Biochemist: The target is the proteasome lid subunit RPN8/RPN11 from Pseudomonadota, which contains a Jab1/MPN metalloenzyme (JAMM) motif.

Target sequence: MLTIHARLVEAMLAQAHKDHPFETCGVIAGLEKSNLPLRLIPMRNAARSETFFRFDPQEQLQVWKEMEARGEEPIVIYHSHTHTPAYPSRTDVQYASQPQSHYVIVPTDPAYGEEIRSFRILDGMVTEERIRTINSYNAEWELSMGAMIA

Starting minibinder sequence: SIELEVFEYLKDLIEYVEAILEDDADEALEVVEAVMRYNDRNLREGNISKELHRKIKAYLERLKAKIEAKIAAQ

Co-folded model of the target and the binder:
Amino acid sequence: MLTIHARLVEAMLAQAHKDHPFETCGVIAGLEKSNLPLRLIPMRNAARSETFFRFDPQEQLQVWKEMEARGEEPIVIYHSHTHTPAYPSRTDVQYASQPQSHYVIVPTDPAYGEEIRSFRILDGMVTEERIRTINSYNAEWELSMGAMIA
Amino acid sequence: SIELEVFEYLKDLIEYVEAILEDDADEALEVVEAVMRYNDRNLREGNISKELHRKIKAYLERLKAKIEAKIAAQ
């Protein structure tokens, strides 16, 4: 199961709709071994394609090094589908290299649905998982802590 | 700033703990303890002030006590 803040879901959708009809992609970093997504990192689709995506190898290396330096790992790998269902293509599965990550597909064509879907991809096997979106505001936290940073 | 970034992470992690607590208090206990370790690490690394660390720790201790009370009521 993927547990994720609504603000990160909204950010992925906004990026995907902005880039439509080209596939968009990126990573959501979180603390190592937390399984909790925290920081959205949009990335260039090096394929510049309406039908598949690839990370630029130099950008990917830089982003992975930054995550390591911050004690983070890729919790979510996401990309959009603009003309197909929100399910990993054969190419998506072939290039999946992060078995600990959630693979999230964001549909941008309403003909193929409007909801994001999340998958695990391990050794060529695809398993769909549930998504739990959280959307909470903690007024007590904001009143207690907000003044300390300002 | 690094302190603001750590503060925003702590906020998000606490929102996760509170949401998980509704479904699974045992999982929420594991997560809140990990958040406490993250808070302590950031103090040791000089990323947050002693005052911010103390206030966050007090909040996390109250949240942990709430989780433990829910477990005990099962």

Structural biologist: Every structure and binding outcome we discuss is a model's prediction, not a measurement.

Biochemist: The first candidate is L10->R, in the binder's first helix. How does it fare?

Structural biologist: Computed binding goes down sharply. Binder L10 has no stable contact with the target, and arginine only grazes target W141. The contacts explain little, though a charge may be unwelcome where leucine could be supporting the binder's fold. The starting design remains the baseline, the best so far.

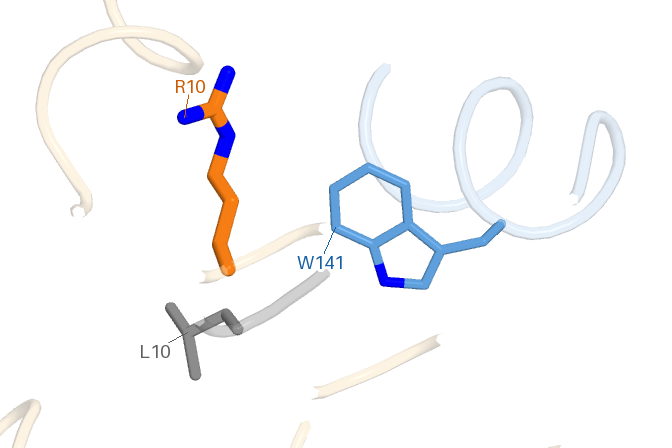
L10->R near target W141, with the old side chain in gray, the new one in orange and the target in blue. Each close-up shows one of several predicted models, with close polar atoms joined by dashes; some don't hold up in repeat predictions, and the text doesn't count them.

Biochemist: What about D12->E, in the same helix?

Structural biologist: It is a poorer predicted binder. Both acids form a salt bridge with target R7 and touch H5, but the binder's backbone hydrogen bond to H5 disappears with glutamate. The longer side chain may keep its charge pairing only by shifting the backbone.

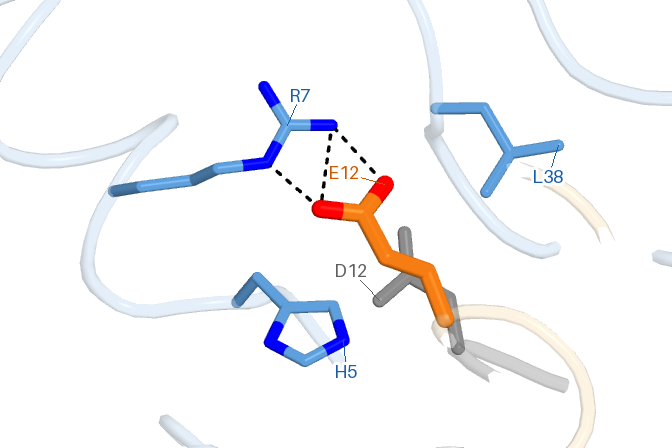
D12->E with target H5, R7 and L38.

Biochemist: And Y9->W, a turn earlier?

Structural biologist: Predicted affinity decreases greatly. Tyrosine lies against target L38 and R39 and hydrogen bonds to R39, R70 and E72. Tryptophan rests on target L31 and L38 without those bonds, so extra hydrophobic surface seems a poor exchange for the hydroxyl.

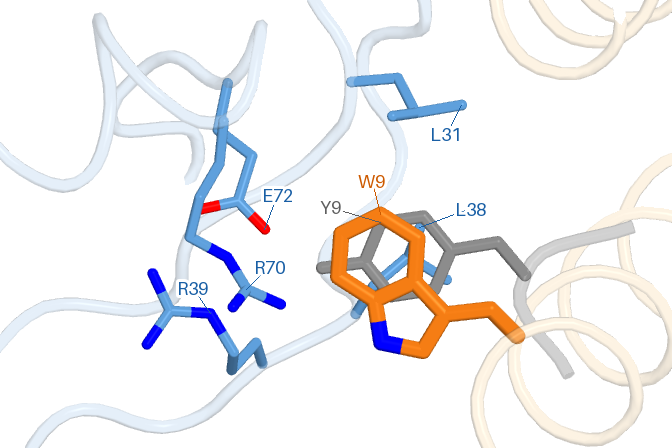
Y9->W among target L31, L38, R39, R70 and E72.

Biochemist: What does E15->L do in the first helix?

Structural biologist: It underperforms badly in silico. Glutamate sits against target H5, but the leucine variant cannot be placed reliably on the target, so there are no new contacts to interpret. The position may need a polar side chain.

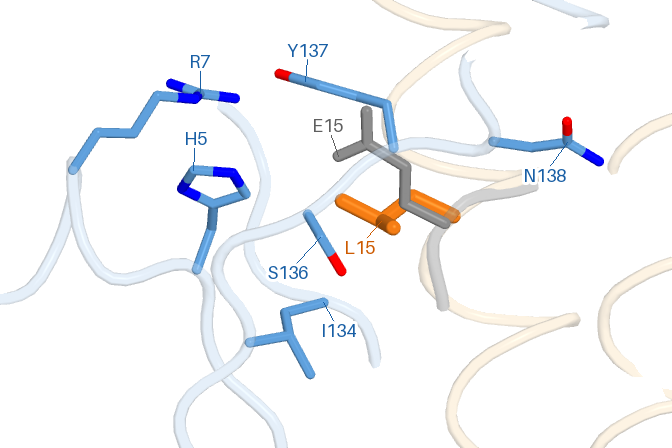
E15->L with target H5, R7, I134, S136, Y137 and N138.

Biochemist: How about Y16->F + D23->Q + L52->V, spanning the first and third helices?

Structural biologist: Together they are predicted to diminish binding severely. Phenylalanine keeps most of tyrosine's packing but cannot hydrogen bond to the backbone of target H5 and P37. Glutamine gives up the salt bridge to target R132, and the shorter valine scarcely reaches target M148. No single replacement can be blamed.

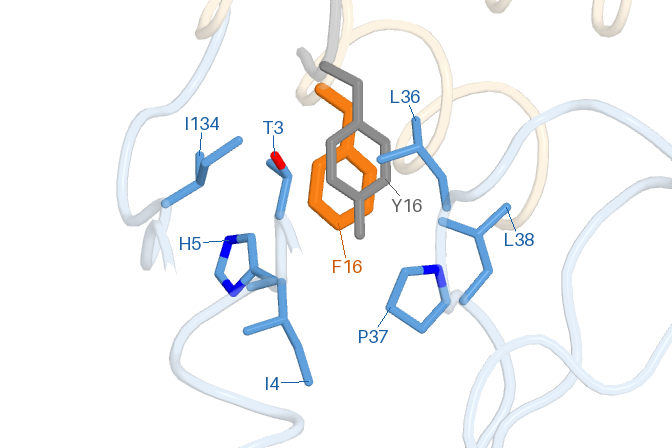
Y16->F with target T3, I4, H5, L36, P37, L38 and I134.

Biochemist: What happens with Y38->A, in the second helix?

Structural biologist: It is a much poorer predicted binder, so the starting design is still the baseline. Alanine touches target L31, as tyrosine does, but offers far less surface, and binder Y9 loses its hold on target R39. The ring may brace this part of the interface in this design.

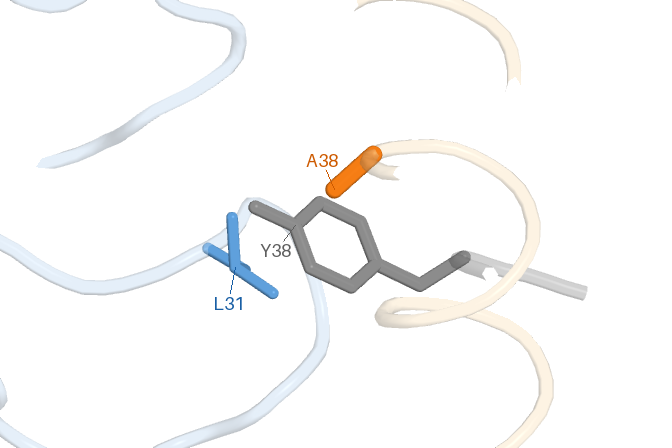
Y38->A beside target L31.

Biochemist: And Y16->L, in the first helix?

Structural biologist: Predicted affinity increases, and this becomes the baseline. Leucine gives up tyrosine's hydrogen bonds but still nestles among target T3, I4, H5, L36, L38 and I134. Binder L13 now reaches target L36, and binder I20 meets target T3. I infer that a compact side chain lets the helix settle more snugly into this largely hydrophobic patch. Binder Y9 lets go of target R39 here too, so that contact looks dispensable.

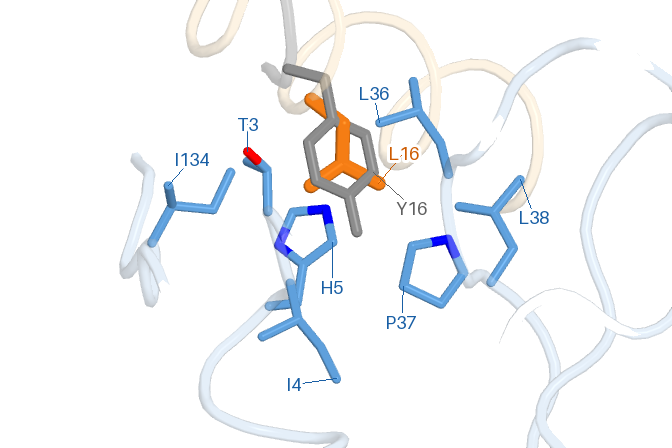
Y16->L among target T3, I4, H5, L36, P37, L38 and I134.

Biochemist: With L16 in place, what does V31->T do in the second helix?

Structural biologist: Computed binding goes down. Threonine keeps valine's contact with target S34 and adds L36, but binder Y9 loses a hydrogen bond to the backbone of target L31, and binder L16 leaves target L38. The cost may lie in those shifts, or in a hydroxyl with no bonding partner on the target.

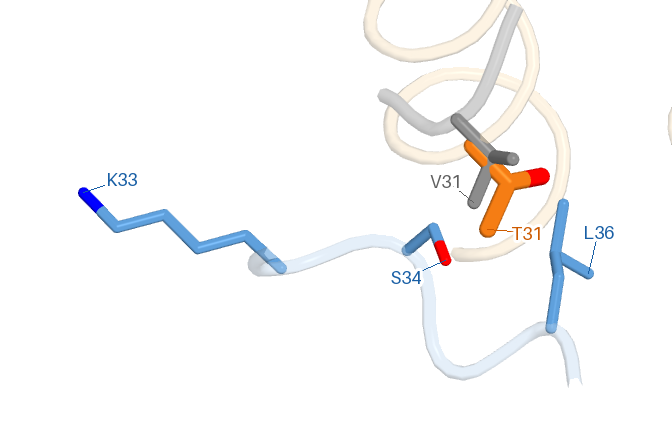
V31->T beside target K33, S34 and L36.

Biochemist: How does L13->Y + A34->T + Y38->F compare, across the first two helices?

Structural biologist: It underperforms the baseline by a wide margin in silico. Binder Y13 keeps leucine's contacts with target L31, L36 and L38, adding hydrogen bonds to S34 and the L31 backbone. Binder T34 meets target L31 more fully than alanine does, and F38 stays against it. However, binder Y9 loses its own bond to that backbone. Crowding around target L31 is plausible, but the replacements cannot be separated.

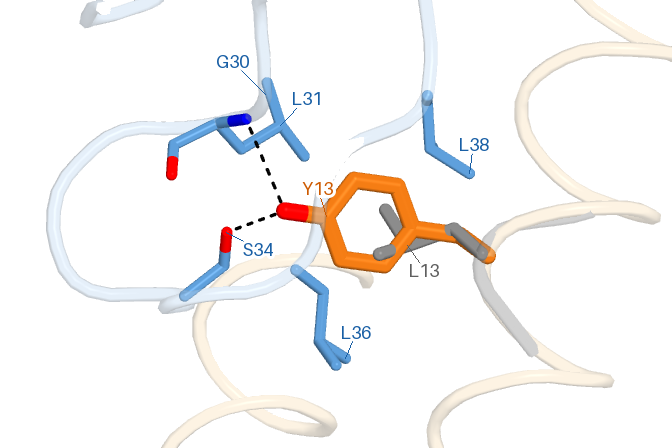
L13->Y with target G30, L31, S34, L36 and L38.

Biochemist: What about Y9->R, in the first helix?

Structural biologist: Predicted affinity decreases steeply. Arginine still touches target L38, but loses the hydrogen bonds to E72 and the L31 backbone and brings a positive charge near target R39 and R70. Repulsion probably compounds a loss shared with tryptophan, the bond to E72.

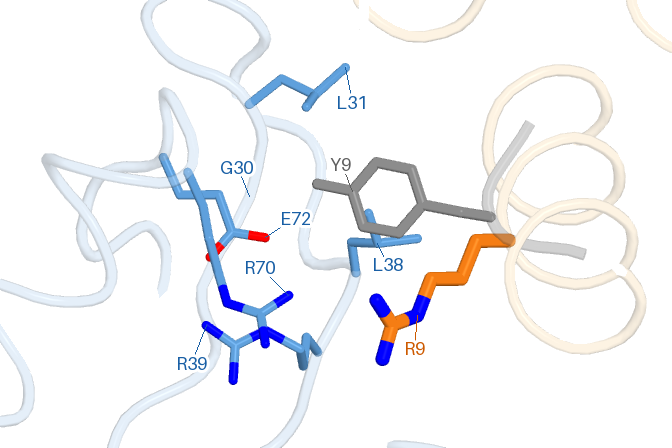
Y9->R with target G30, L31, L38, R39, R70 and E72.

Biochemist: And the isomer swap L16->I?

Structural biologist: Computed binding goes down a long way. Of the whole patch that leucine covers, isoleucine retains only target L36, and binder D12 loses its backbone bond to target H5. Branching next to the backbone apparently spoils the fit, so hydrophobicity alone is not enough.

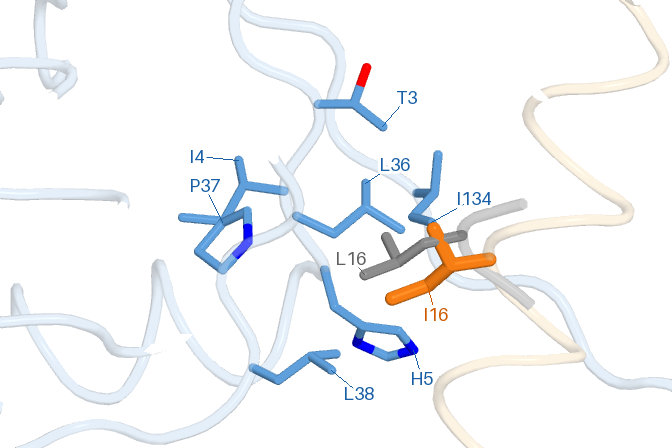
L16->I with target T3, I4, H5, L36, P37, L38 and I134.

Biochemist: What does L13->A do, one turn away?

Structural biologist: It is predicted to boost binding, and joins L16 in the baseline. Where leucine touches target L31, L36 and L38, alanine touches only L38. Yet binder Y9 now leans on target L31, binder V31 reaches target L36, and binder E27 hydrogen bonds to target N35. Removing bulk seems to let the neighbors close in.

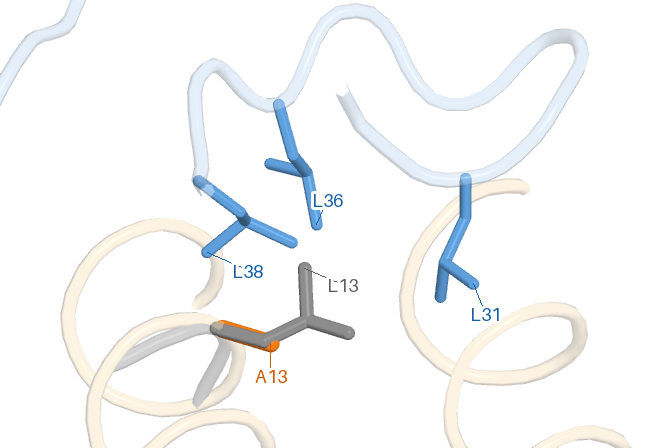
L13->A beside target L31, L36 and L38.

Biochemist: And A13->W at that same position?

Structural biologist: This candidate is a poorer predicted binder, so alanine stays. Tryptophan spreads beyond target L38 to G30, L31, S34 and L36, but binder D12 loses both its packing and its backbone bond with target H5. The large ring may wedge the helix away from that strand.

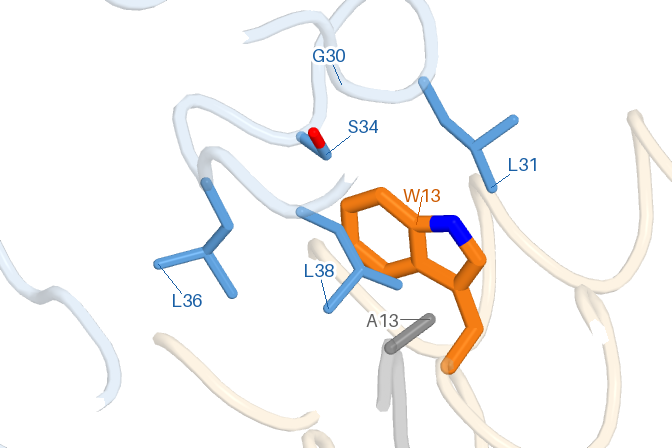
A13->W with target G30, L31, S34, L36 and L38.

Biochemist: How does E27->F fare, in the second helix?

Structural biologist: Predicted affinity is essentially unchanged, and the baseline keeps glutamate. A hydrogen bond to target N35 gives way to ring packing against S34 and N35, apparently an even trade on this loop.

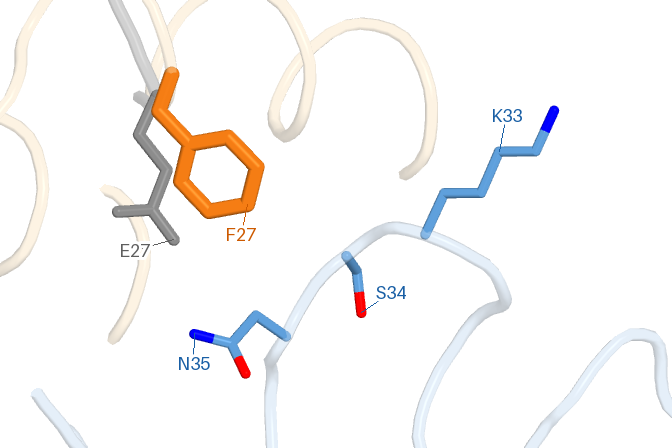
E27->F beside target K33, S34 and N35.

Biochemist: What about K11->V + V31->D + R62->Y, one in each helix?

Structural biologist: The combination outperforms in silico and becomes the baseline. Valine loses lysine's salt bridge to target E142 but lies against W141 and E142. Aspartate keeps the contacts with target S34 and L36 and adds a hydrogen bond to the N35 backbone, a natural role for a carboxylate beside a loop. Tyrosine gives up arginine's links to target E140 and S144 and finds no lasting partner. The new backbone bond may help, but no replacement can be credited alone.

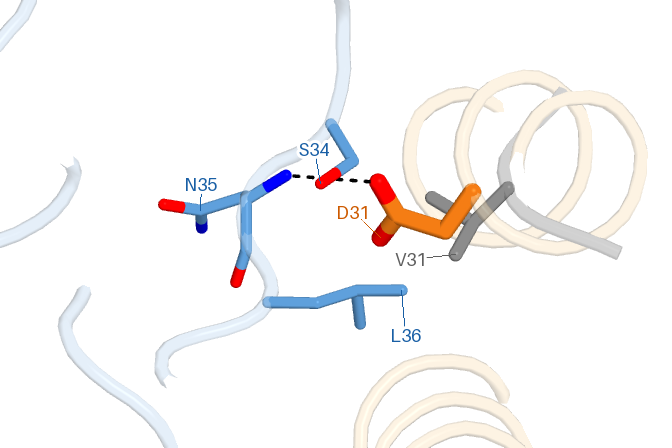
V31->D with target S34, N35 and L36.

Biochemist: And V11->K + D12->A + Y38->A, in the first two helices?

Structural biologist: Computed binding stays about level, so the baseline holds. Lysine restores the salt bridge to target E142 and bonds to the Y137 backbone. Binder A12 loses the salt bridge to target R7 but keeps the backbone bond to H5, while binder A38 still touches target L31. Given the heavy cost of Y38->A alone in the starting design, either its companions compensate or this baseline depends less on the ring.

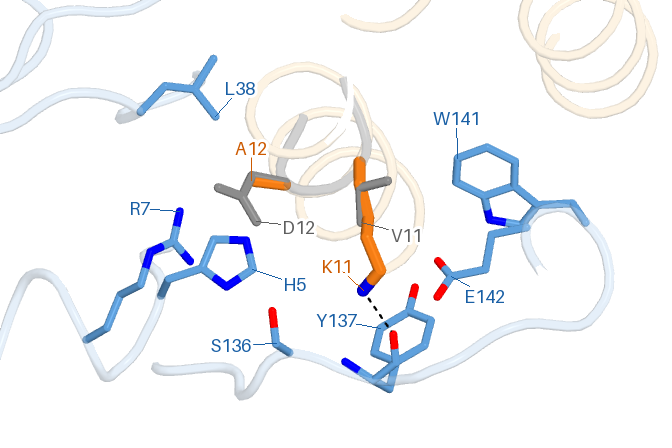
V11->K + D12->A with target H5, R7, L38, S136, Y137, W141 and E142.

Biochemist: Which design comes out best overall?

Structural biologist: The one carrying K11->V + L13->A + Y16->L + V31->D + R62->Y. It is a far better predicted binder than the starting design, with a confidently modelled interface.

Its sequence is: SIELEVFEYLVDAIELVEAILEDDADEALEDVEAVMRYNDRNLREGNISKELHRKIKAYLEYLKAKIEAKIAAQ

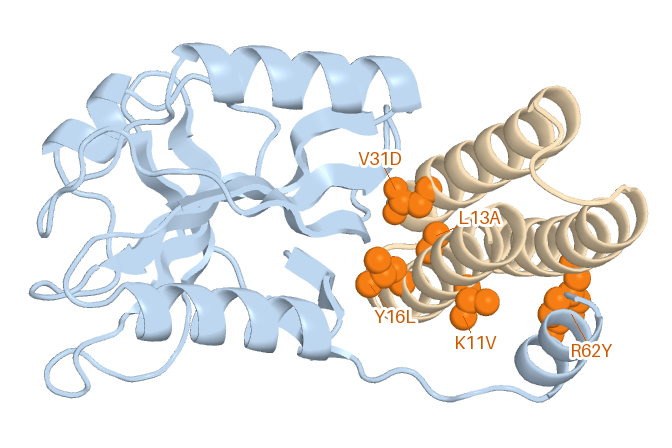
The whole final complex, with the target in pale blue, the binder in pale orange and side chains that differ from the start as orange spheres.

Biochemist: So what does this target want from a binder?

Structural biologist: The predictions favor a closely seated first helix. That means leucine at binder position 16, against target L36, L38 and I134, a small residue at 13, and tyrosine at 9 to combine packing with a hydrogen bond to target E72. At binder position 12, the backbone bond to target H5 appears more important than the charge. Glutamate is favored at 15, where it bonds to target S136 and Y137 in the best design.

Around that center, the best model pairs binder E22 and D23 with target R132, binder D31 with the target N35 backbone, and binder Y38 with target L31. Binder F7, V11, I14, I56 and Y59 lay largely hydrophobic surface over the target helix bearing W141 and M145, though their separate contributions are untested.

The predictions disfavor bulk at binder position 13, isoleucine at 16, tryptophan or arginine at 9, arginine at 10, glutamate at 12, leucine at 15 and threonine at 31. Above all, they argue against gaining contacts at one position by displacing those of its neighbors.